# Fitting a helical minibinder to profilin

A surface that mixes greasy and charged side chains poses a chemical problem: a binder must cover the nonpolar parts without stripping water from charges it cannot pair. The site considered here, on profilin from Carpediemonas membranifera, is such a surface, and the binder was an 83-residue helical miniprotein. All the structures and binding effects described here came from computer prediction, and none from an experiment.

Target sequence: MSWQEYVDVQLLSTGTLRHAAILGHAGDVWATSNGFNIDQAEIAKIIKGHDDFSILQTGGLTLNGMKYTFIRGDDKTLYMKKLTNGVFLRKTQQAIIVGVHDDQQVPEPAALTVAKLGDYLESVGY

Starting binder sequence: SNNAPPEDEIDYLIIMGGVILPKEIEGKRRLKEVRKSGDKQKQINALEDLAKKYREKYPDNKQAQTFVDIMLDTAEKLKKELQ

Backbone model:
């Protein structure tokens, strides 16, 4: 299964996410949903933010033209919001899974979709 | 600060509690109830009670222990708002 198939099938086809992407820790985009663009500066901020929440707490994070406020996170998953829009950022050994929901999705199923793929990638060394 | 209100951290705990602690249905329901109530003291009490329970129930689950630390930190933020 290609990385784009993970985005299209495992993430988007669930109907729980508006946008999705899979990023490498080197700042590269492995796959992304149509119309969802993440540049290298944003990826670097996500990576640093997993290690130090203060970076996201003070400056937020702009993804695809929308600025999100940091809510909370643990060592694996961060959650950020702008009104009814939210983003889950799940870090694995080699990747970061990005899942965006809007007001047409419920946040709990969105979180589970991202976590299921993240746990799978972790289990196979990714 | 520019941080989200601590009540929004309860939303995170409800959401991620379903992922990290899927069997803790009653704890999740209690958090939803106190979140909806808007009562900060009830929110503090629920967070501290559940954190104590989960720390004892999941002693070897590192992700659960981090989750417990977040619950207690959120409770402390709420206490500061009452002062």
């Amino acid at each position: 299964m290609s990385w784009q198939e993970y985005v299209d099938v495992q993430l988007l086809s669930t109907g729980t996410l508006r946008h999705a992407a899979i990023l490498g820790h080197a700042g590269d985009v492995w796959a992304t949903s149509n119309g969802f663009n993440i540049d290298q500066a944003e990826i670097a901020k996500i990576i640093k933010g997993h290690d130090d929440f203060s970076i996201l707490q003070t400056g937020g994070l702009t993804l695809n033209g929308m600025k999100y406020t940091f809510i909370r996170g643990d060592d694996k998953t961060l959650y950020m919001k702008k009104l009814t829009n939210g983003v889950f950022l799940r870090k694995t050994q080699q990747a970061i899974i990005v899942g965006v929901h809007d007001d047409q999705q419920v946040p709990e199923p969105a979180a589970l979709t991202v976590a299921k793929l993240g746990d799978y990638l972790e289990s196979v060394g990714y | 600060s520019n941080n989200a209100p601590p009540e929004d951290e309860i939303d995170y705990l409800i959401i991620m509690g379903g992922v990290i602690l899927p069997k803790e249905i009653e704890g999740k329901r209690r958090l939803k109830e106190v979140r909806k109530s808007g009562d900060k003291q009830k929110q503090i009490n629920a967070l501290e009670d559940l954190a104590k329970k989960y720390r004892e129930k999941y002693p070897d689950n590192k992700q659960a222990q981090t989750f417990v630390d977040i619950m207690l930190d959120t409770a402390e933020k709420l206490k500061k708002e009452l002062q």

In the starting model, the binder's first helix lay across target strand residues I71, R72, Y79 and F88 and reached the helix carrying P107, A111 and L112. The binder's second helix approached target E108, and its fourth ran past target R72 and the loop at D74. Each trial made one or two replacements in the running best, initially the starting design.

## The central helix and its surroundings

Trial 1 combined I15P and I70M. Binder I15 had rested against target Y79, F88 and P107, and binder I70 against R72 and D74. Should the pair be adopted, the prediction ran, the target would be held far more weakly. No reliable pose emerged. Proline lacks the backbone NH that a helix needs for hydrogen bonding, which made I15P the likelier culprit, although neither replacement was tested alone.

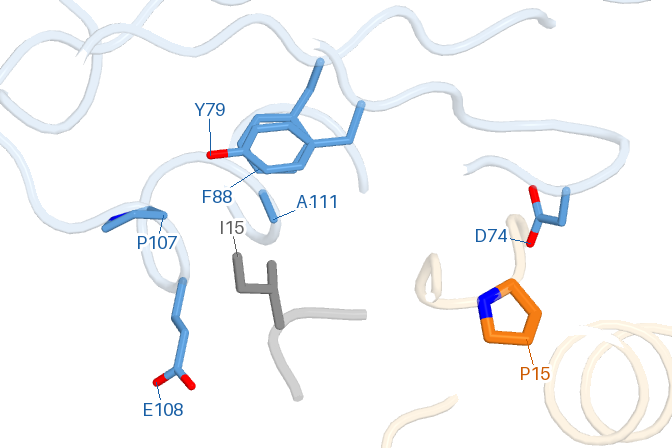
I15P overlaid on the earlier pose near target Y79, F88 and P107, with the old side chain gray, the new one orange and target residues blue. These views use one predicted model apiece and draw its polar contacts as dashes; some don't hold up in repeat predictions, and the text doesn't count them.

Trial 2 made E26A in the binder's second helix, where the glutamate had no steady contact with the target. As long as the alanine was included, the binder was predicted to fall far short of the running best. It could not be placed with confidence, and the contacts offered no explanation.

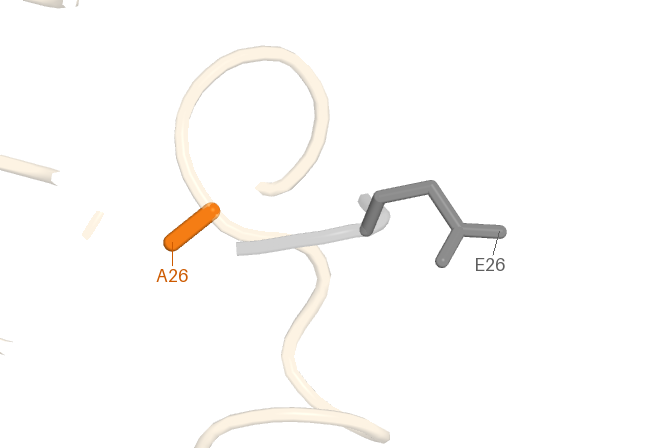
E26A overlaid on the earlier pose, with no target residue near enough to draw.

Trial 3 paired Y12K with K28Y. Binder Y12 had lain against target R72, G73 and Y79 and hydrogen-bonded to the D74 backbone, while binder K28 formed a salt bridge with E108. Together the replacements severely impaired predicted binding. The binder moved to a different pose, with K12 pairing with target E5 and touching Y6 and Q10, and Y28 finding no steady partner. Losing either the ring or the salt bridge could have unsettled the original arrangement.

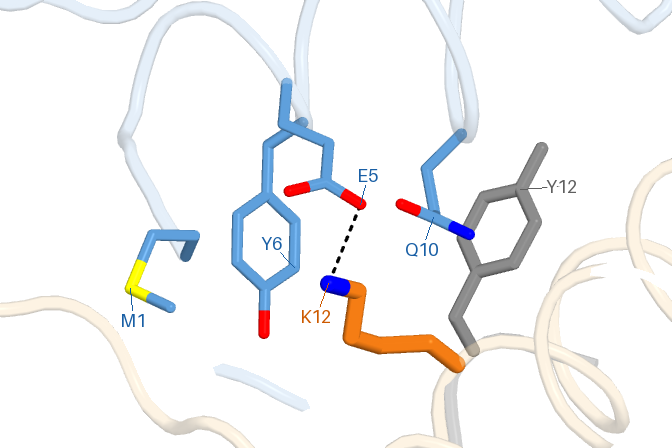
Y12K near target M1, E5, Y6 and Q10, with the old binder overlaid on the variant's pose.

Trial 4 introduced I15V and V19I. Binder I15 had covered target Y79, F88 and P107, and binder V19, a helical turn along, met A111 and L112. Once both were in, the design became a much weaker binder in the prediction, with no dependable pose. Shortening one side chain while lengthening its neighbor may have spoiled the fit, even though both stayed nonpolar.

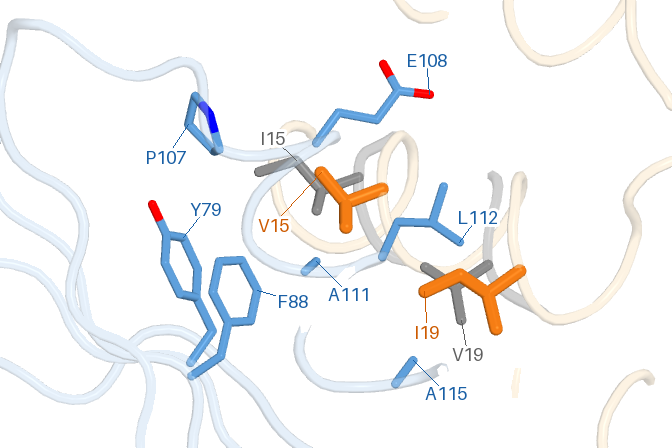
I15V and V19I beside target Y79, F88, P107, A111 and L112.

## The edges of the site

Trial 5 made N3L in the binder's opening loop, where the asparagine only grazed target Q57. With leucine adopted, the target was expected to be held far more weakly. The model settled on no convincing complex, a result that so faint a contact did little to explain.

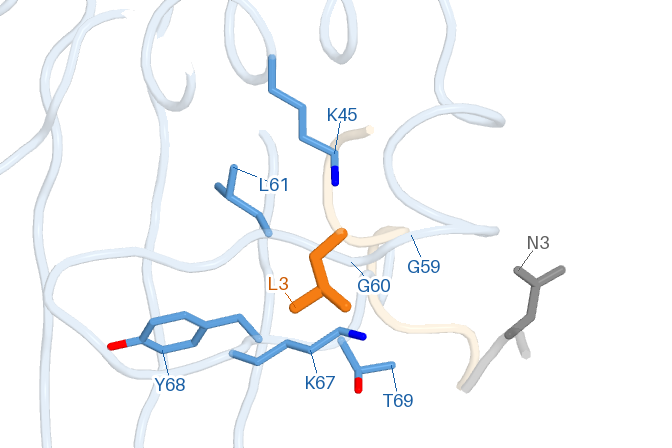
N3L overlaid on the earlier pose near target K45, L61, K67 and T69.

Trial 6 made K28E, reversing the charge of the binder residue that paired with target E108. With glutamate there, the binder was predicted to underperform the running best by a wide margin. Its placement became uncertain, plausibly because an attraction had turned into repulsion between acids. Both variants that gave up this lysine had now fared badly.

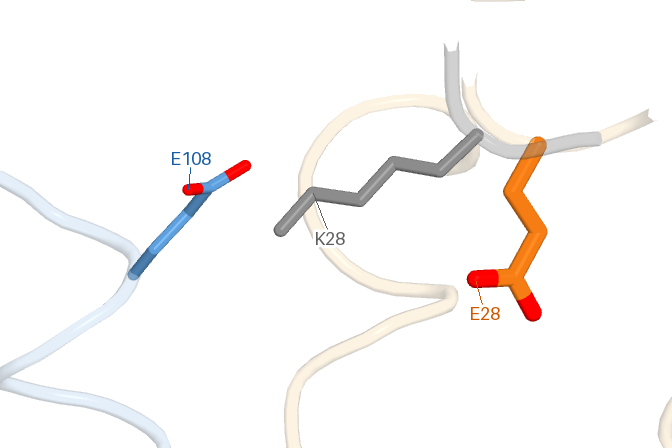
K28E overlaid on the earlier pose beside target E108.

Trial 7 combined N3L with I70F, changing the binder residue that brushed target Q57 and the one that leaned on R72 and D74. The combination greatly impaired modelled binding and left no trustworthy pose. Because N3L had done the same alone, the trial said little about phenylalanine at position 70.

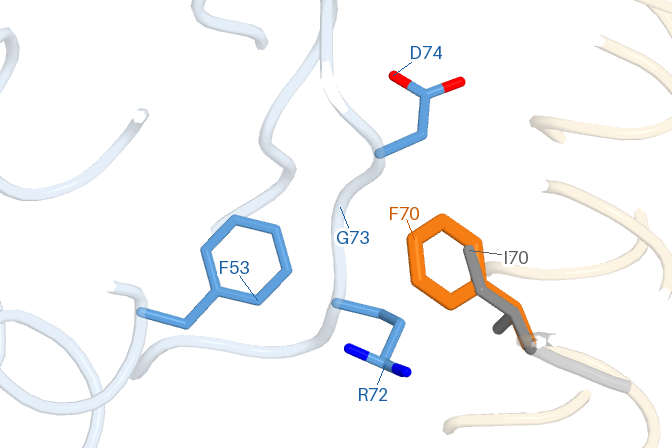
I70F overlaid on the earlier pose near target F53, R72, G73 and D74.

## Around target R72 and along the first helix

Trial 8 made E9T in the binder's first helix. The glutamate had both lain against target R72 and formed a salt bridge with it. Once threonine was introduced, the design became a far weaker predicted binder, without a well-defined pose. The lost charge pair was one possible cause, but a single replacement could not separate what had been removed from what had been added.

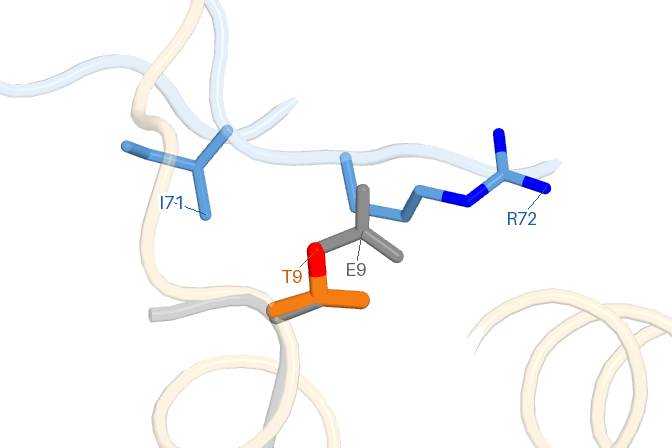
E9T overlaid on the earlier pose beside target I71 and R72.

Trial 9 made E9V, replacing the same partner of target R72. Should valine be adopted, the model indicated, the target would be held far more tightly, and this variant became the running best. V9 still lay against R72, and new contacts appeared elsewhere: binder M16 with target F88, V19 with A115, and K62 with D75.

The salt bridge was therefore dispensable. Valine and threonine have nearly the same shape, but valine carries a methyl where threonine has a hydroxyl. A small, wholly nonpolar group probably suited the hydrocarbon stretch of the arginine side chain and let the helix seat more fully.

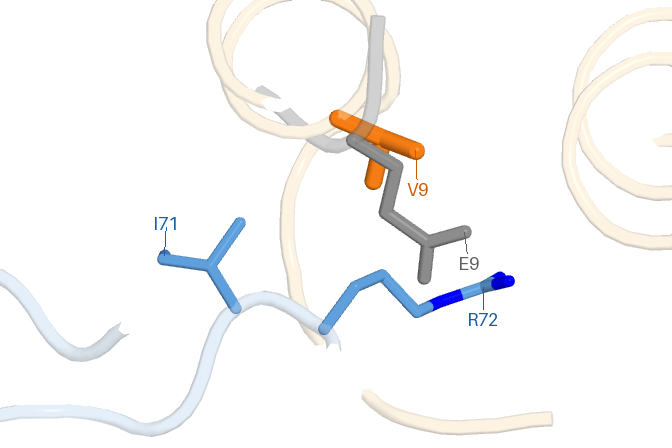
E9V beside target I71 and R72.

Trial 10 added I14F to the design now carrying V9. Binder I14 had only skimmed target E108. With phenylalanine included, the binder was expected to trail the running best badly. No credible pose was found; the larger ring may have crowded its surroundings, though the contacts did not show this.

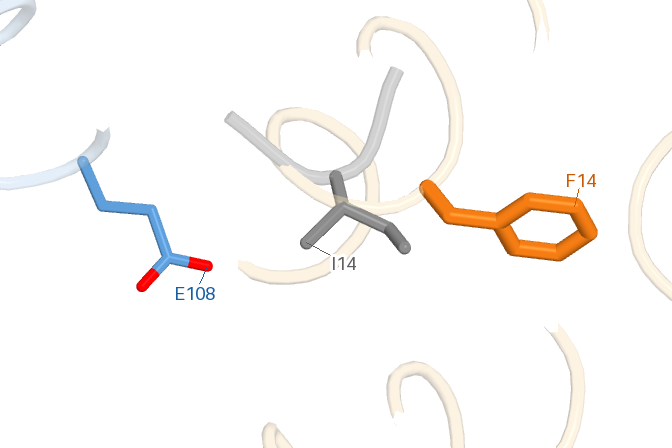
I14F overlaid on the earlier pose near target E108.

## The target's D74 loop and the binder's outer positions

Trial 11 made T66R in the binder's fourth helix, where threonine touched target D74. The replacement hardly moved predicted binding and was not kept. R66 still touched D74 and added a hydrogen bond to the G73 backbone, but formed no salt bridge. The new bond may only have repaid the cost of immobilizing a long, well-hydrated side chain.

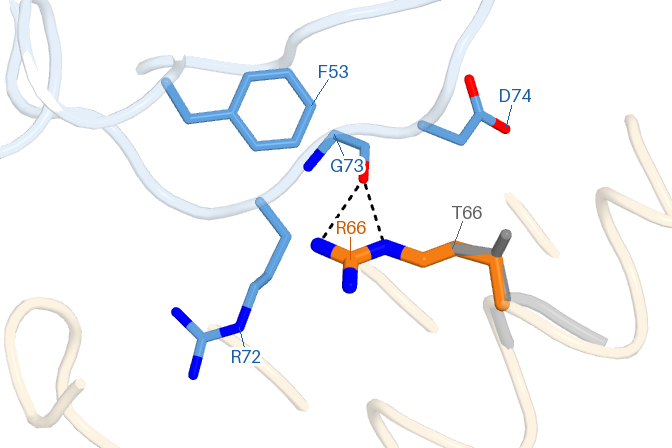
T66R near target F53, R72, G73 and D74.

Trial 12 paired K36E in the binder's second helix with L82I in its fourth. Neither original residue had a lasting target contact. Once they were replaced, the design became a much weaker binder by prediction, and its pose was unresolved. The interface contacts gave no reason, although an effect on the binder's own fold was conceivable.

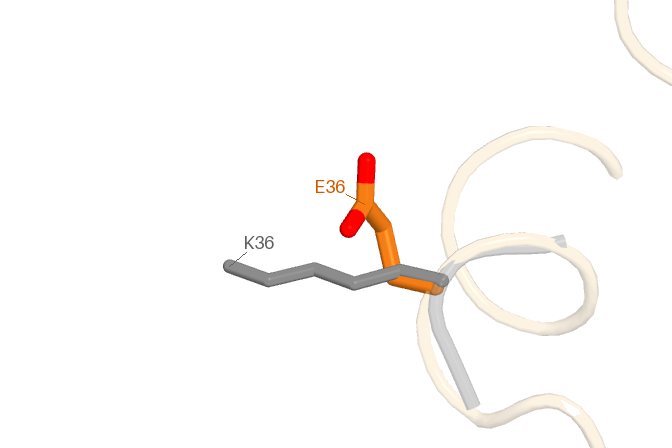
K36E overlaid on the earlier pose, with no target residue close enough to show.

Trial 13 combined A4S and Y12H. Binder A4 had touched target I71, and binder Y12 had covered R72, G73 and Y79. With both adopted, the modelled hold on the target was far weaker, and no pose could be trusted. Serine added polarity beside an isoleucine, and histidine offered a smaller, more polar ring, so either could have been responsible.

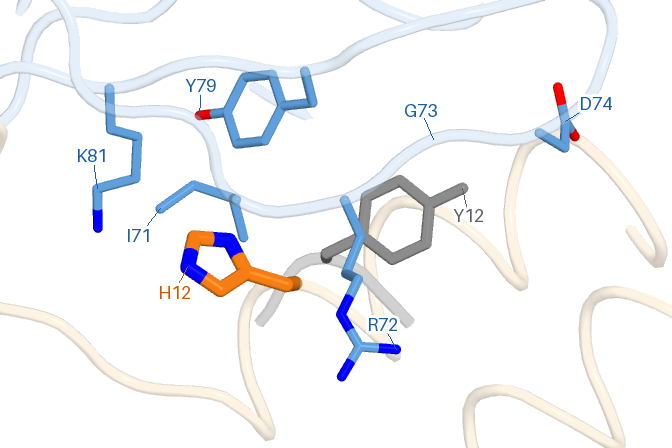
Y12H overlaid on the earlier pose near target R72, G73, Y79 and K81.

Trial 14 brought together P5A and Q63R. Binder P5, in the opening loop, had no steady target contact, while Q63, in the fourth helix, hydrogen-bonded to target D74 and touched D74 and K76. As long as both replacements were included, the binder was predicted to outbind the running best, and it took over that role.

A5 remained out of contact. R63 kept the packing and formed a salt bridge with D74, despite coming near the like charge of target R90. Binder D11 also gained a salt bridge with target K81, while K62 lost its packing against D75. The new charge pair at D74 was a plausible source of the gain, but a contribution from P5A could not be excluded.

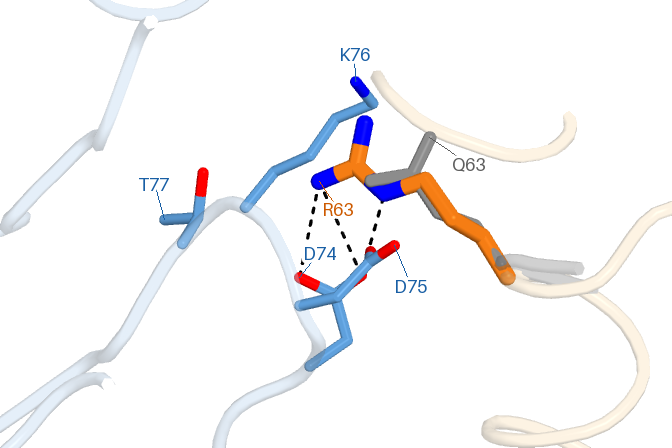
Q63R beside target D74, D75, K76 and T77.

## Across the target's strands and their flanks

Trial 15 made I15Q in the design now carrying A5, V9 and R63. Binder I15 had been in contact with target Y79, F88, P107 and E108. The replacement left predicted binding about where it was, so isoleucine stayed. Q15 reached the same residues, suggesting that this position needed adequate length and helix compatibility more than a purely greasy side chain. That would also fit the earlier variants containing proline and valine, though each had carried a second change.

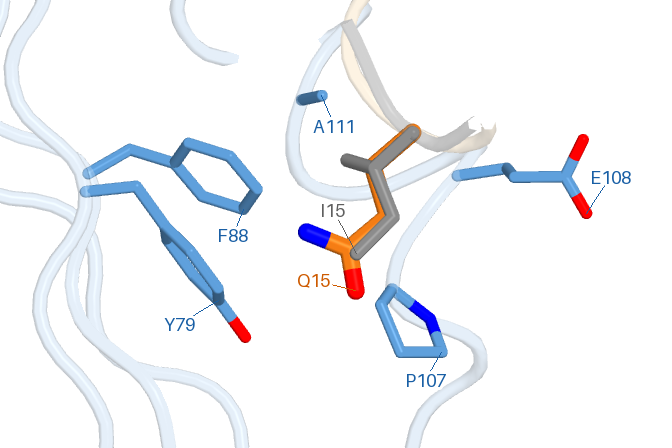
I15Q beside target Y79, F88, P107 and E108.

Trial 16 paired P59K, in a binder loop, with F67Y, in the fourth helix. Neither original residue had steadily touched the target. Once these were introduced, the binder was neither tighter nor weaker in the prediction, and they were set aside. Both new side chains stayed clear of the target, and a new contact between binder S1 and target Q57 brought no evident benefit.

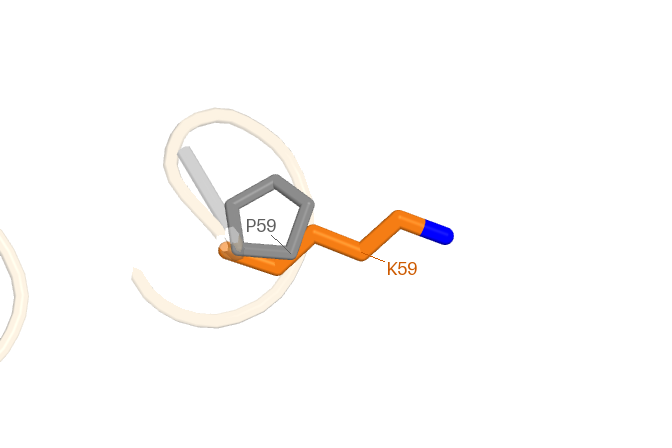
P59K, with no target residue within drawing distance.

Trial 17 made D73E, lengthening a binder acid that formed a salt bridge with target R72. Should glutamate be adopted, the target was expected to be held about equally tightly, and aspartate was retained. The salt bridge survived, probably because the flexible arginine could meet an acid of either length.

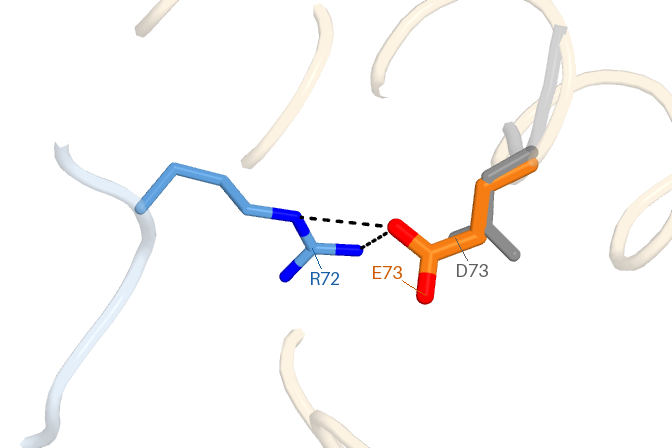
D73E beside target R72.

Trial 18 combined Y12F and K32L. Binder Y12 had lain on target R72, G73 and Y79, and binder K32 was by then forming a salt bridge with E108. With both included, the binder was predicted to track the running best closely, and neither was carried forward. F12 kept the ring's contacts, whereas L32 had no steady partner. The salt bridge between binder D11 and target K81 also vanished, as did the contacts of binder I15 with Y79 and V19 with A115. These interactions appeared to be expendable in this setting.

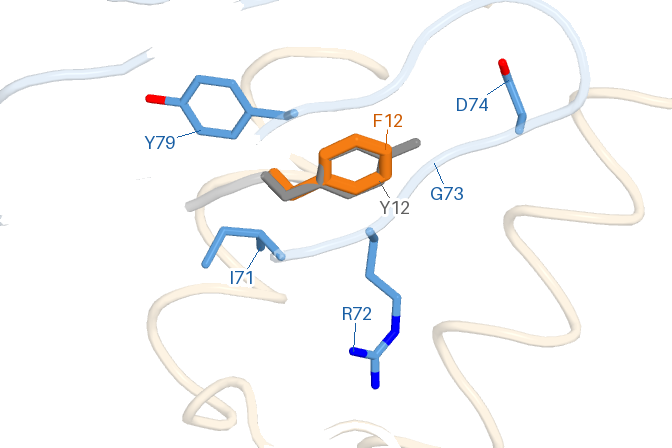
Y12F, from the variant that also carried K32L, near target R72, G73, D74 and Y79.

Trial 19 made Y12F alone, removing just the hydroxyl from the binder ring that covered target R72, G73 and Y79. This made no real difference to computed binding, so tyrosine remained. F12 touched the same residues, implying that the ring mattered more than its hydroxyl. That reading was consistent with the poor showing of the paired replacements that had put lysine or histidine here.

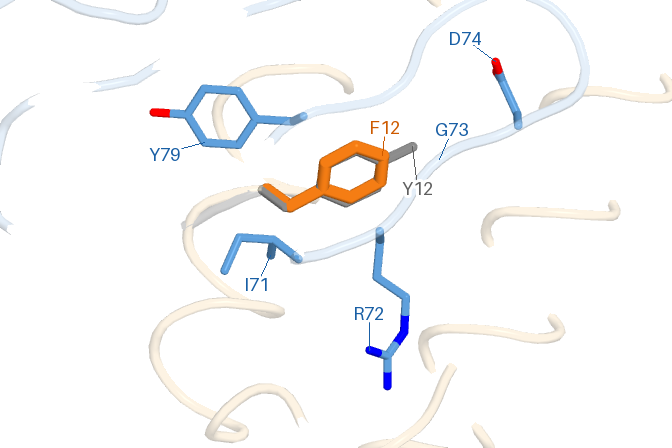
Y12F alone, near target I71, R72, G73 and Y79.

## The whole interface

The best design overall was the one from trial 14, carrying P5A, E9V and Q63R. It was predicted to bind far better than the start, with a confidently modelled interface.

Final binder sequence: SNNAAPEDVIDYLIIMGGVILPKEIEGKRRLKEVRKSGDKQKQINALEDLAKKYREKYPDNKRAQTFVDIMLDTAEKLKKELQ

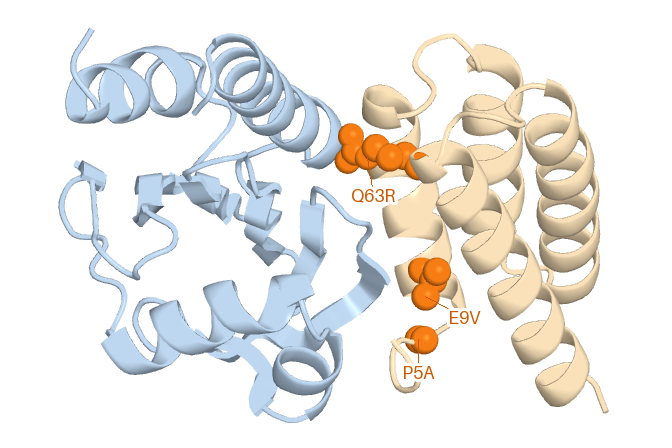
The final complex, with the target pale blue, the binder pale orange and the side chains that differ from the start shown as orange spheres.

The predictions favored a largely nonpolar face on the binder's first helix. That meant valine at position 9 against target R72, tyrosine or phenylalanine at 12 over R72, G73 and Y79, and isoleucine or glutamine at 15 over Y79, F88 and P107. Binder M16, on target T77 and F88, and V19, on A111, L112 and A115, completed that face.

Around it, the favored design supplied complementary charges: binder R63 for target D74, K62 for D75, D8 and D11 for K81, and an acid at 73 for R72. It also kept lysines at 28 and 32, each seen paired with target E108 at some stage, though K32 could be spared.

The predictions argued against threonine at binder position 9, an acid at 28, phenylalanine at 14, leucine at 3 and alanine at 26. Less directly, they discouraged proline in the first helix and giving up the six-membered ring at 12. They did not reward polar contacts for their own sake: an added hydrogen bond left predicted binding unchanged, while the largest predicted gain came from trading a salt bridge for a small nonpolar side chain.